Client: My target is a Streptomyces peptidase M41 domain-containing protein, possibly just one domain of it: MSSSLLGYEAARLGMAFHEAGHAVLSMAYGFRVVSSEIDAREPEPGRWDLGGVTMISVRDGNPWAFAAQAAAGTLAEVRYLMAYGLWTPARAAACDADHDRRHAVDVVALAGLPLACGHVPPGGKSWAQVRGMALRKLGHLWREVRTVAHALDEAGTVTGEQIAALTGLAHTPRAGAES

The starting design is a 94-residue minibinder: SKGYVEFLPFGPDRGDVVAYSEDDDDNEVAHEIDLSKNDGLIELEFPLKYKDELEKSKDFIKSFNFESVSLSERKDKDGEDVVVLSLLPKPKEN

In silico complex, binder last:
């Protein structure tokens, strides 16, 4: 993301919202969230490199819920732009994360389900329907997403346990680690 | 059950209008607006139960990029009552 779209602090927080969208929706759907991380570097003034990852376990999850959490990253980022008075057409377009969509397509395909763009395939969903699922959850959980995003921006990483403590959402423990 | 309508503009000519209810996770009605592919009036159909929430959202949706936004009722192709959100894009500047 270039400095001409957003300053470093706003861009970093935007990445934190992207990852918080993944993490909070994943936890709300009952997936085990291992961690969320952002990696932000500014090797030269006005030039920076931002990335993020949310690690989840999907072994027993609903494939449509996985698709929805995959859509949630971009949608949380766009809602952040709107909520913080930062929205412009160019900034919103830059939030697109086609890799999340492709990953969702692959995961639902492993379950024998079609996920398409531009139409509703027989027996499946369109990407717009998946975004609708994600928007519903983000609407109900926006306070939780914002809380996690700010914690992630401050700390650089948050664990699933920390997310659960911050949000009050149920945390799915790792298999075999329960007492 | 309580219904919700959300509008999320996520591109220069693109946005989603999504209707859903608290009690029904699988019945979201989502429409993608793409003004780059639009030459006139956009008509988006929703189940009639979302009419009141669409009324509440009209001004916000209009503020995005529309000359007018209105609601009407009709029967869909299956004979069911629907509410139609009609969106007229702003005319291009001279």
């Amino acid at each position: 993301m270039s400095s001409s779209l957003l300053g470093y602090e706003a861009a970093r927080l935007g990445m934190a919202f992207h990852e918080a969208g993944h993490a909070v929706l994943s936890m709300a759907y009952g997936f085990r969230v291992v961690s969320s991380e952002i990696d932000a570097r500014e090797p030269e003034p006005g030039r920076w490199d931002l990335g993020g990852v949310t690690m989840i376990s999907v072994r027993d999850g609903n494939p449509w819920a996985f698709a929805a959490q995959a859509a949630a990253g971009t949608l949380a980022e766009v809602r952040y732009l709107m909520a913080y008075g930062l929205w412009t057409p160019a900034r919103a377009a830059a939030c697109d994360a086609d890799h999340d969509r492709r990953h969702a397509v692959d995961v639902v395909a492993l379950a024998g389900l079609p996920l398409a763009c531009g139409h509703v395939p027989p027996g499946g969903k369109s990407w717009a329907q998946v975004r609708g699922m994600a928007l519903r959850k983000l609407g109900h959980l926006w306070r939780e997403v914002r809380t996690v995003a700010h914690a992630l921006d401050e700390a650089g990483t948050v664990t699933g346990e920390q997310i659960a403590a911050l949000t009050g959402l149920a945390h799915t423990p790792r298999a075999g680690a329960e007492s | 059950s309580k219904g919700y309508v959300e509008f999320l503009p996520f591109g220069p000519d693109r946005g989603d209008v999504v209707a859903y209810s608290e009690d029904d996770d699988d019945n979201e009605v989502a429409h993608e607006i793409d003004l780059s592919k639009n030459d006139g009036l956009i008509e988006l159909e929703f189940p009639l139960k979302y009419k009141d929430e669409l009324e509440k959202s009209k001004d916000f949706i209009k503020s995005f990029n529309f000359e007018s936004v209105s609601l009407s009722e009709r029967k869909d192709k299956d004979g069911e009552d629907v509410v139609v959100l009609s969106l007229l894009p702003k005319p291009k500047e001279n």

How does it sit?

Consultant: All structures and binding changes here are computed by a model, not measured. The binder lays its strands across a mostly helical surface. Its Leu8, Pro9, Phe10 and Val18 cover a nonpolar patch that includes target Val78, Met82, Trp87 and Leu135. Acidic residues pair with target arginines: Glu6 with Arg79, Asp16 and Glu32 with Arg131, and Asp25 with Arg136.

Client: What does Asp16Gln do, in the second strand?

Consultant: It scores about level with the start, which remains the current lead. Glutamine trades the salt bridge to target Arg131 for hydrogen bonds to that arginine and the target's Ala128 backbone. Binder Glu28 also pairs with target Arg136, so the gains may offset the loss.

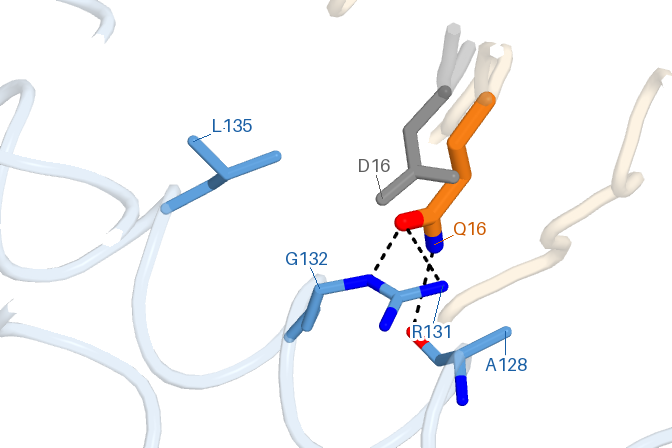
Asp16Gln near target Ala128 and Arg131, with the old side chain gray, the new one orange and target residues blue. Throughout, dashed lines are the polar contacts of just the one model drawn; the text goes by what most predictions agree on, which may be fewer bonds.

Client: And Leu8Phe + Glu32Leu?

Consultant: That variant is far less likely to bind, by the model, and has no reliable placement. In the first strand, Leu8 nestles against target Leu75, Val78 and Leu135, where a ring might crowd. Leucine at 32, in the third strand, cannot form a salt bridge with target Arg131. Either replacement could be responsible.

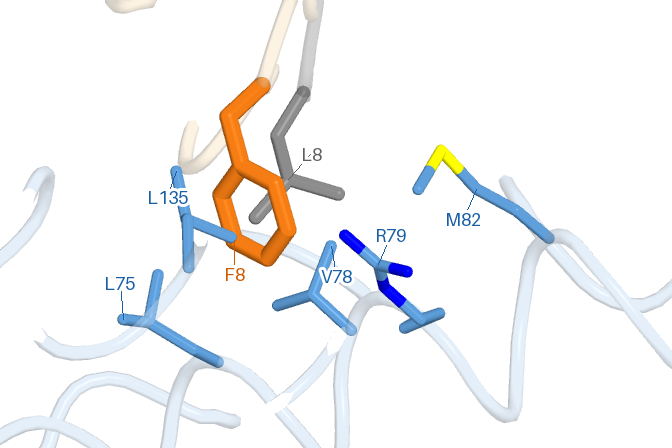
Leu8Phe beside target Leu75, Val78 and Leu135.

Client: What about Tyr20Arg, in the second strand?

Consultant: Predicted affinity hardly moves, so the start stays. Arginine lies against target Arg136 as tyrosine does, although this brings like charges together. Binder Glu32 loses its bridge to target Arg131, while Phe10 reaches target Thr74. The ring seems dispensable here.

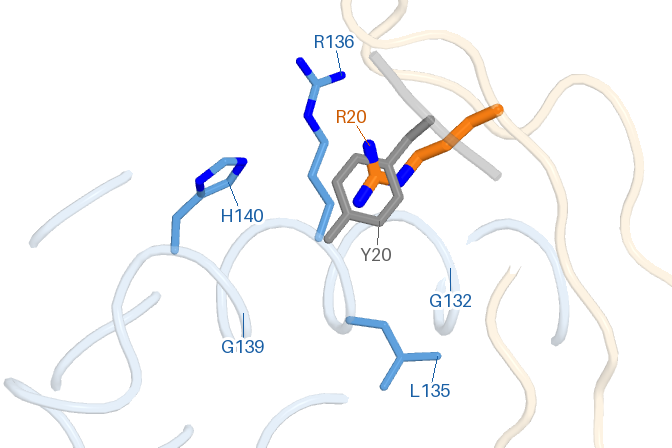
Tyr20Arg near target Arg136 and His140.

Client: How does Leu8Val + Glu22Arg fare?

Consultant: It scores far below the start, and the model cannot place it with confidence. Valine has less reach into the nonpolar patch. Loop residue Glu22 makes a backbone hydrogen bond with target Arg136, and arginine there could bring repulsion. The effects cannot be separated.

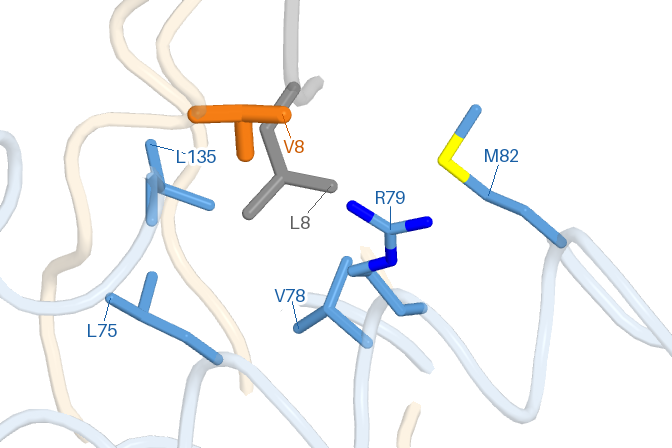
Leu8Val near target Val78 and Leu135, with the variant overlaid on the earlier design's pose.

Client: What happens with Phe10Leu?

Consultant: It is predicted to bind more tightly and becomes the current lead. Leucine keeps this loop's contacts with target Val78 and Arg131 and adds a backbone-to-backbone hydrogen bond with target Ala93, though binder Glu22 loses its bond to target Arg136. The smaller side chain perhaps lets the loop settle closer.

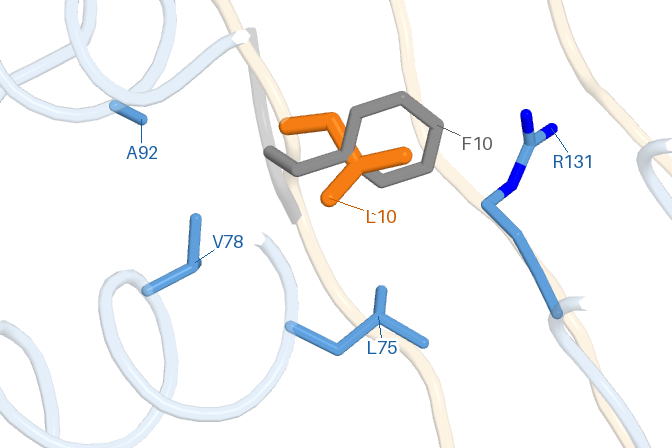
Phe10Leu among target Val78, Ala92 and Arg131.

Client: And Asp16Glu on that design?

Consultant: It is expected to reduce affinity, so it is dropped. Glutamate keeps the bridge to target Arg131 and reaches Ala128, but binder Leu10 loses its contacts with target Val78 and Arg131. That disturbance may be the cost. Length alone is a poor explanation, since the similarly sized glutamine is tolerated in the starting design.

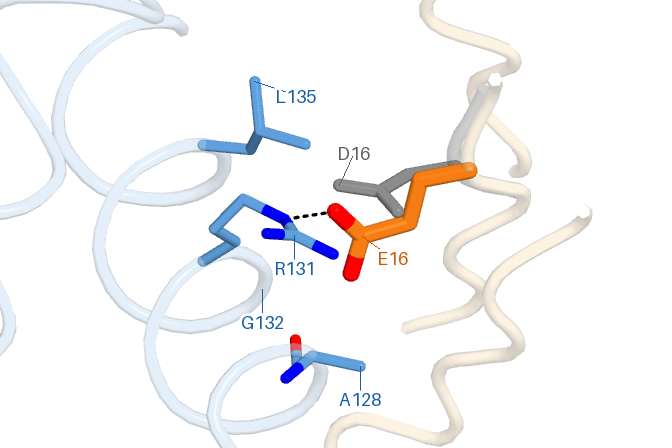
Asp16Glu next to target Ala128 and Arg131.

Client: What about Phe7Tyr + Leu10Val?

Consultant: This scores far below the current lead, with no dependable binding arrangement. Phe7, in the first strand, has no consistent target contact, but an added hydroxyl could unsettle the fold. Valine, shorter and branched near the backbone, might compromise Leu10's fit against target Val78 and Arg131. Neither is tested alone.

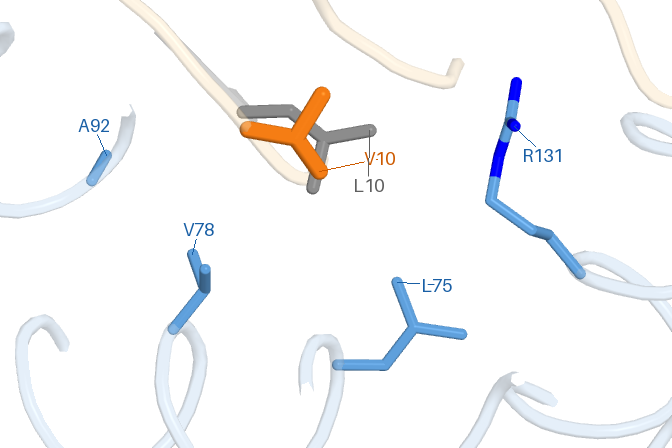
Leu10Val near target Val78 and Arg131.

Client: And Pro9Phe + Asp24Glu?

Consultant: Predicted binding is much weaker, and the binder sits differently. Pro9, in the first strand, touches target Met82 and Trp87, with a backbone hydrogen bond to the latter. Loop residue Asp24 has a backbone hydrogen bond with target Arg136. Neither new residue keeps a steady contact. Losing proline's compact, rigid ring is a plausible but unproven cause.

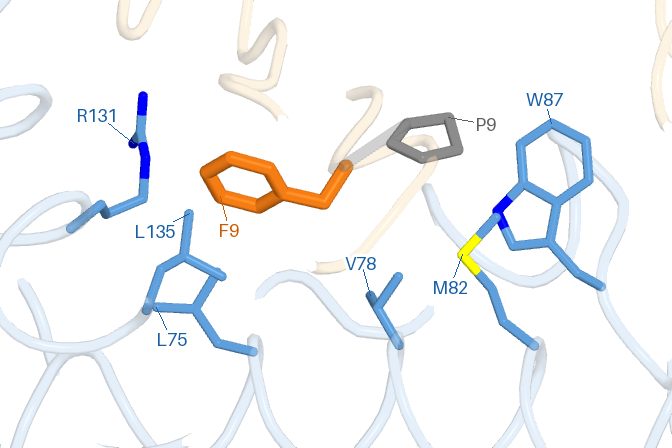
Pro9Phe with target Met82 and Trp87.

Client: What does Glu28Pro do?

Consultant: It scores about the same, so the current lead stands. In this loop, proline keeps glutamate's contacts with target Gly132 and Met133 and adds Gln129. New backbone hydrogen bonds to target Lys125 and Arg136 may balance lost contacts at binder Leu10, Asp16 and Phe60.

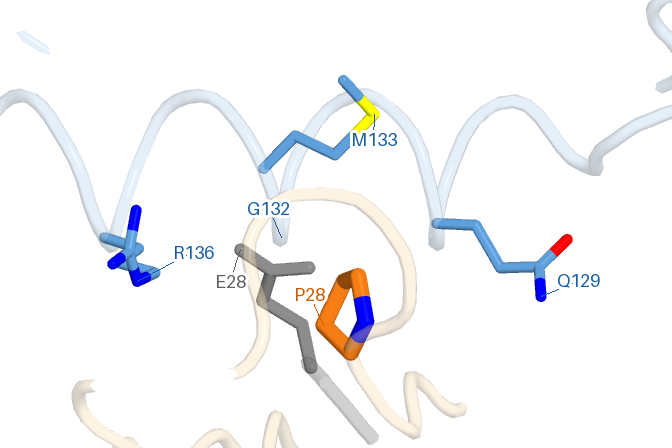
Glu28Pro beside target Gln129, Gly132 and Met133.

Client: How about Asp16Ser + Asp24Gln?

Consultant: By the model, it is less likely to bind and is set aside. Serine gives up the salt bridge and only grazes target Arg131 and Leu135, while binder Leu8 loses touch with that leucine. Gln24 preserves the backbone bond to target Arg136. That points toward the serine, although both replacements remove a negative charge.

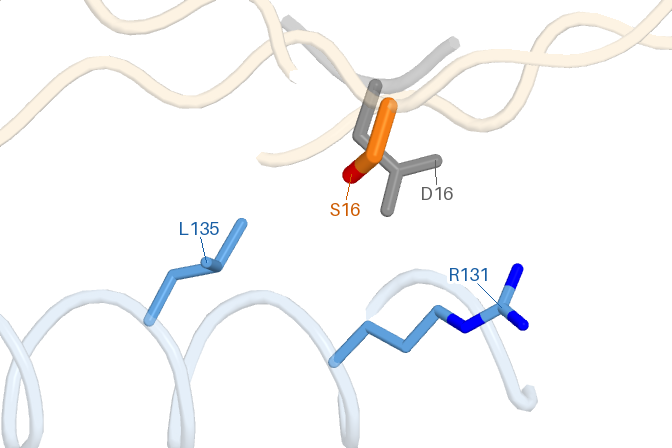
Asp16Ser near target Arg131 and Leu135.

Client: And Gly15Tyr + Lys77Glu?

Consultant: The pair is expected to enhance affinity greatly, and both enter the current lead. Neither position 15, in the second strand, nor 77, in a loop, steadily touches the target before or after, so contacts do not explain it. Tyrosine might firm up the strand, or the more negative charge might suit this arginine-rich surface.

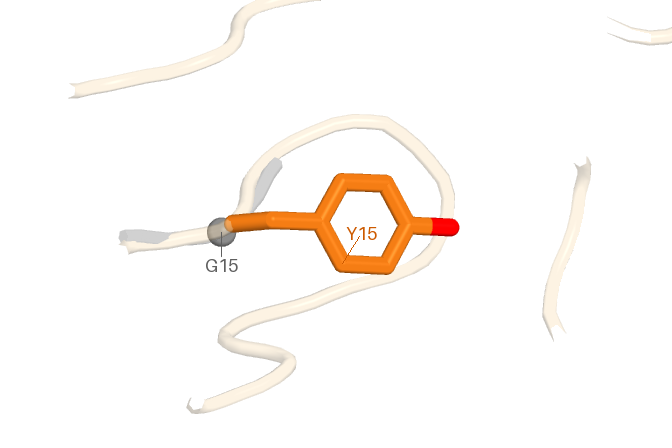
Gly15Tyr, with no target residue close enough to be drawn.

Client: What about Arg14Lys + Leu87Val?

Consultant: This variant scores above the current lead and replaces it. In the second strand, lysine still holds a positive charge near target Arg131. Binder position 87, in the sixth strand, stays clear of the target. Binder Glu28 gains a salt bridge with target Arg136, which may help, but neither replacement can take the credit alone.

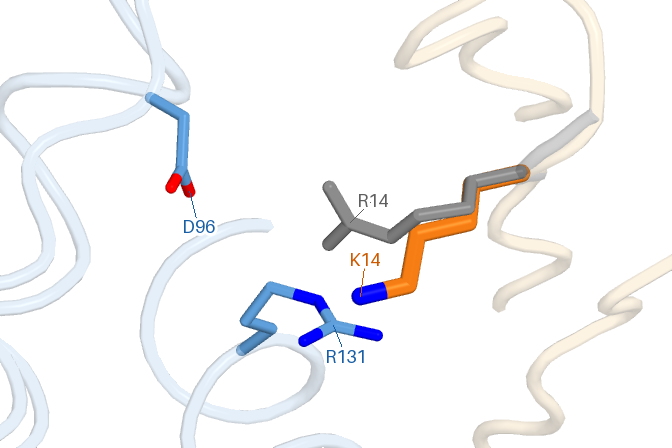
Arg14Lys near target Asp96 and Arg131.

Client: How does Asp16Ser + Glu28Gly compare?

Consultant: It is predicted to bind far more weakly. Serine again merely brushes target Arg131 and Leu135, and glycine surrenders the contacts with target Gly132, Met133 and Arg136. Each loses a salt bridge, which new contacts from binder Glu6 and Leu8 to target Leu135 apparently cannot repay.

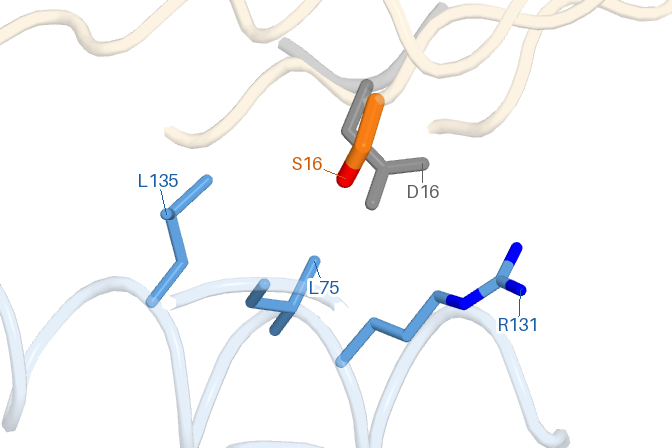
Asp16Ser with target Leu75, Arg131 and Leu135.

Client: And Glu28Met?

Consultant: It scores below the current lead. Methionine still rests against target Gly132, Met133 and Arg136, but cannot form the salt bridge. Binder Asp16 also fits less closely against target Arg131.

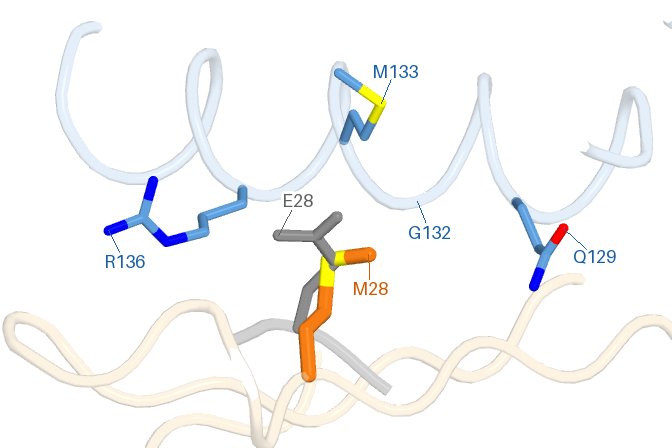
Glu28Met against target Gly132, Met133 and Arg136.

Client: What about Glu28Tyr?

Consultant: That is expected to reduce affinity as well. Tyrosine keeps the same neighbors and hydrogen-bonds to the target's Gln129 backbone, while binder Asp25 gains contact with target Arg136. These additions seem not to make up for the missing charge.

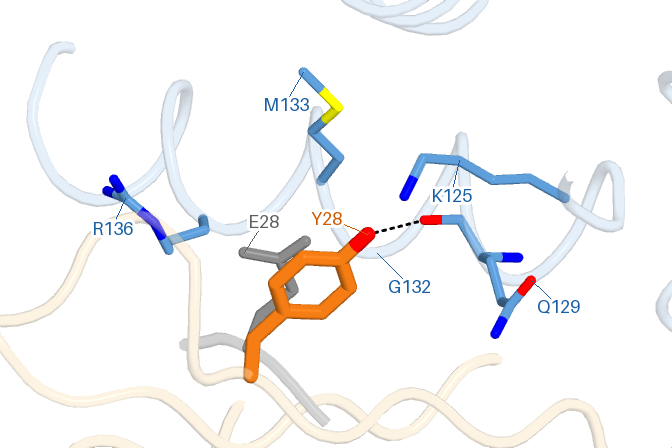
Glu28Tyr near target Gln129, Met133 and Arg136.

Client: And Glu28Gln?

Consultant: Predicted binding weakens, so glutamate stays. Glutamine has nearly the same shape but no charge, and it retains target Gly132 and Met133 while losing Arg136. This suggests the salt bridge matters in the current lead. Proline's neutral result comes from an earlier design that lacks this bridge anyway.

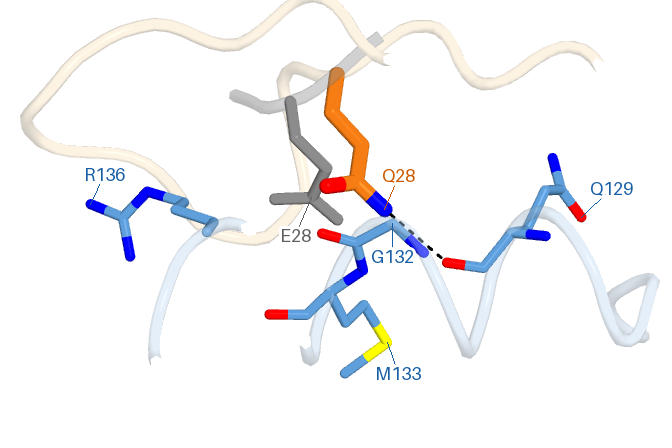
Glu28Gln near target Gly132, Met133 and Arg136.

Client: Which design is best overall?

Consultant: The one carrying Phe10Leu + Arg14Lys + Gly15Tyr + Lys77Glu + Leu87Val, which scores far above the start and has a confidently predicted interface: SKGYVEFLPLGPDKYDVVAYSEDDDDNEVAHEIDLSKNDGLIELEFPLKYKDELEKSKDFIKSFNFESVSLSERKDEDGEDVVVLSVLPKPKEN

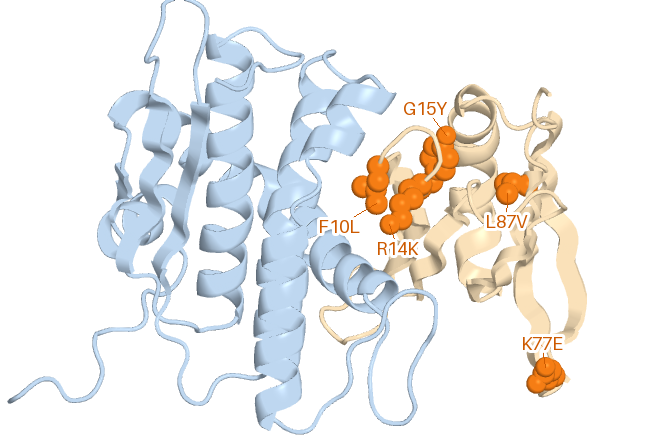
The final complex, with the target pale blue, the binder pale orange and side chains that differ from the start as orange spheres.

Client: So what does this target want from a binder?

Consultant: The predictions favor a nonpolar center bordered by acids. Binder Leu8, Leu10 and Val18 cover target Val78 and Leu135, while Pro9, Phe60 and Phe64 meet target Met82 and Trp87. At position 10, leucine is preferred to phenylalanine. Around them, binder Glu6 pairs with target Arg79, Asp16 and Glu32 with Arg131, and Asp24, Asp26 and Glu28 with Arg136.

They favor keeping aspartate at 16, though glutamine is tolerated early on, and glutamate at 28 once it reaches target Arg136. Position 20 accepts tyrosine or arginine. Tyr15 with Glu77 is favored too, despite having no steady target contact.

The model argues against glutamate at 16 and against methionine, tyrosine or glutamine at 28. It also cautions against serine at 16, resizing Leu8, replacing Pro9 or shortening Leu10, although that evidence comes only from paired replacements.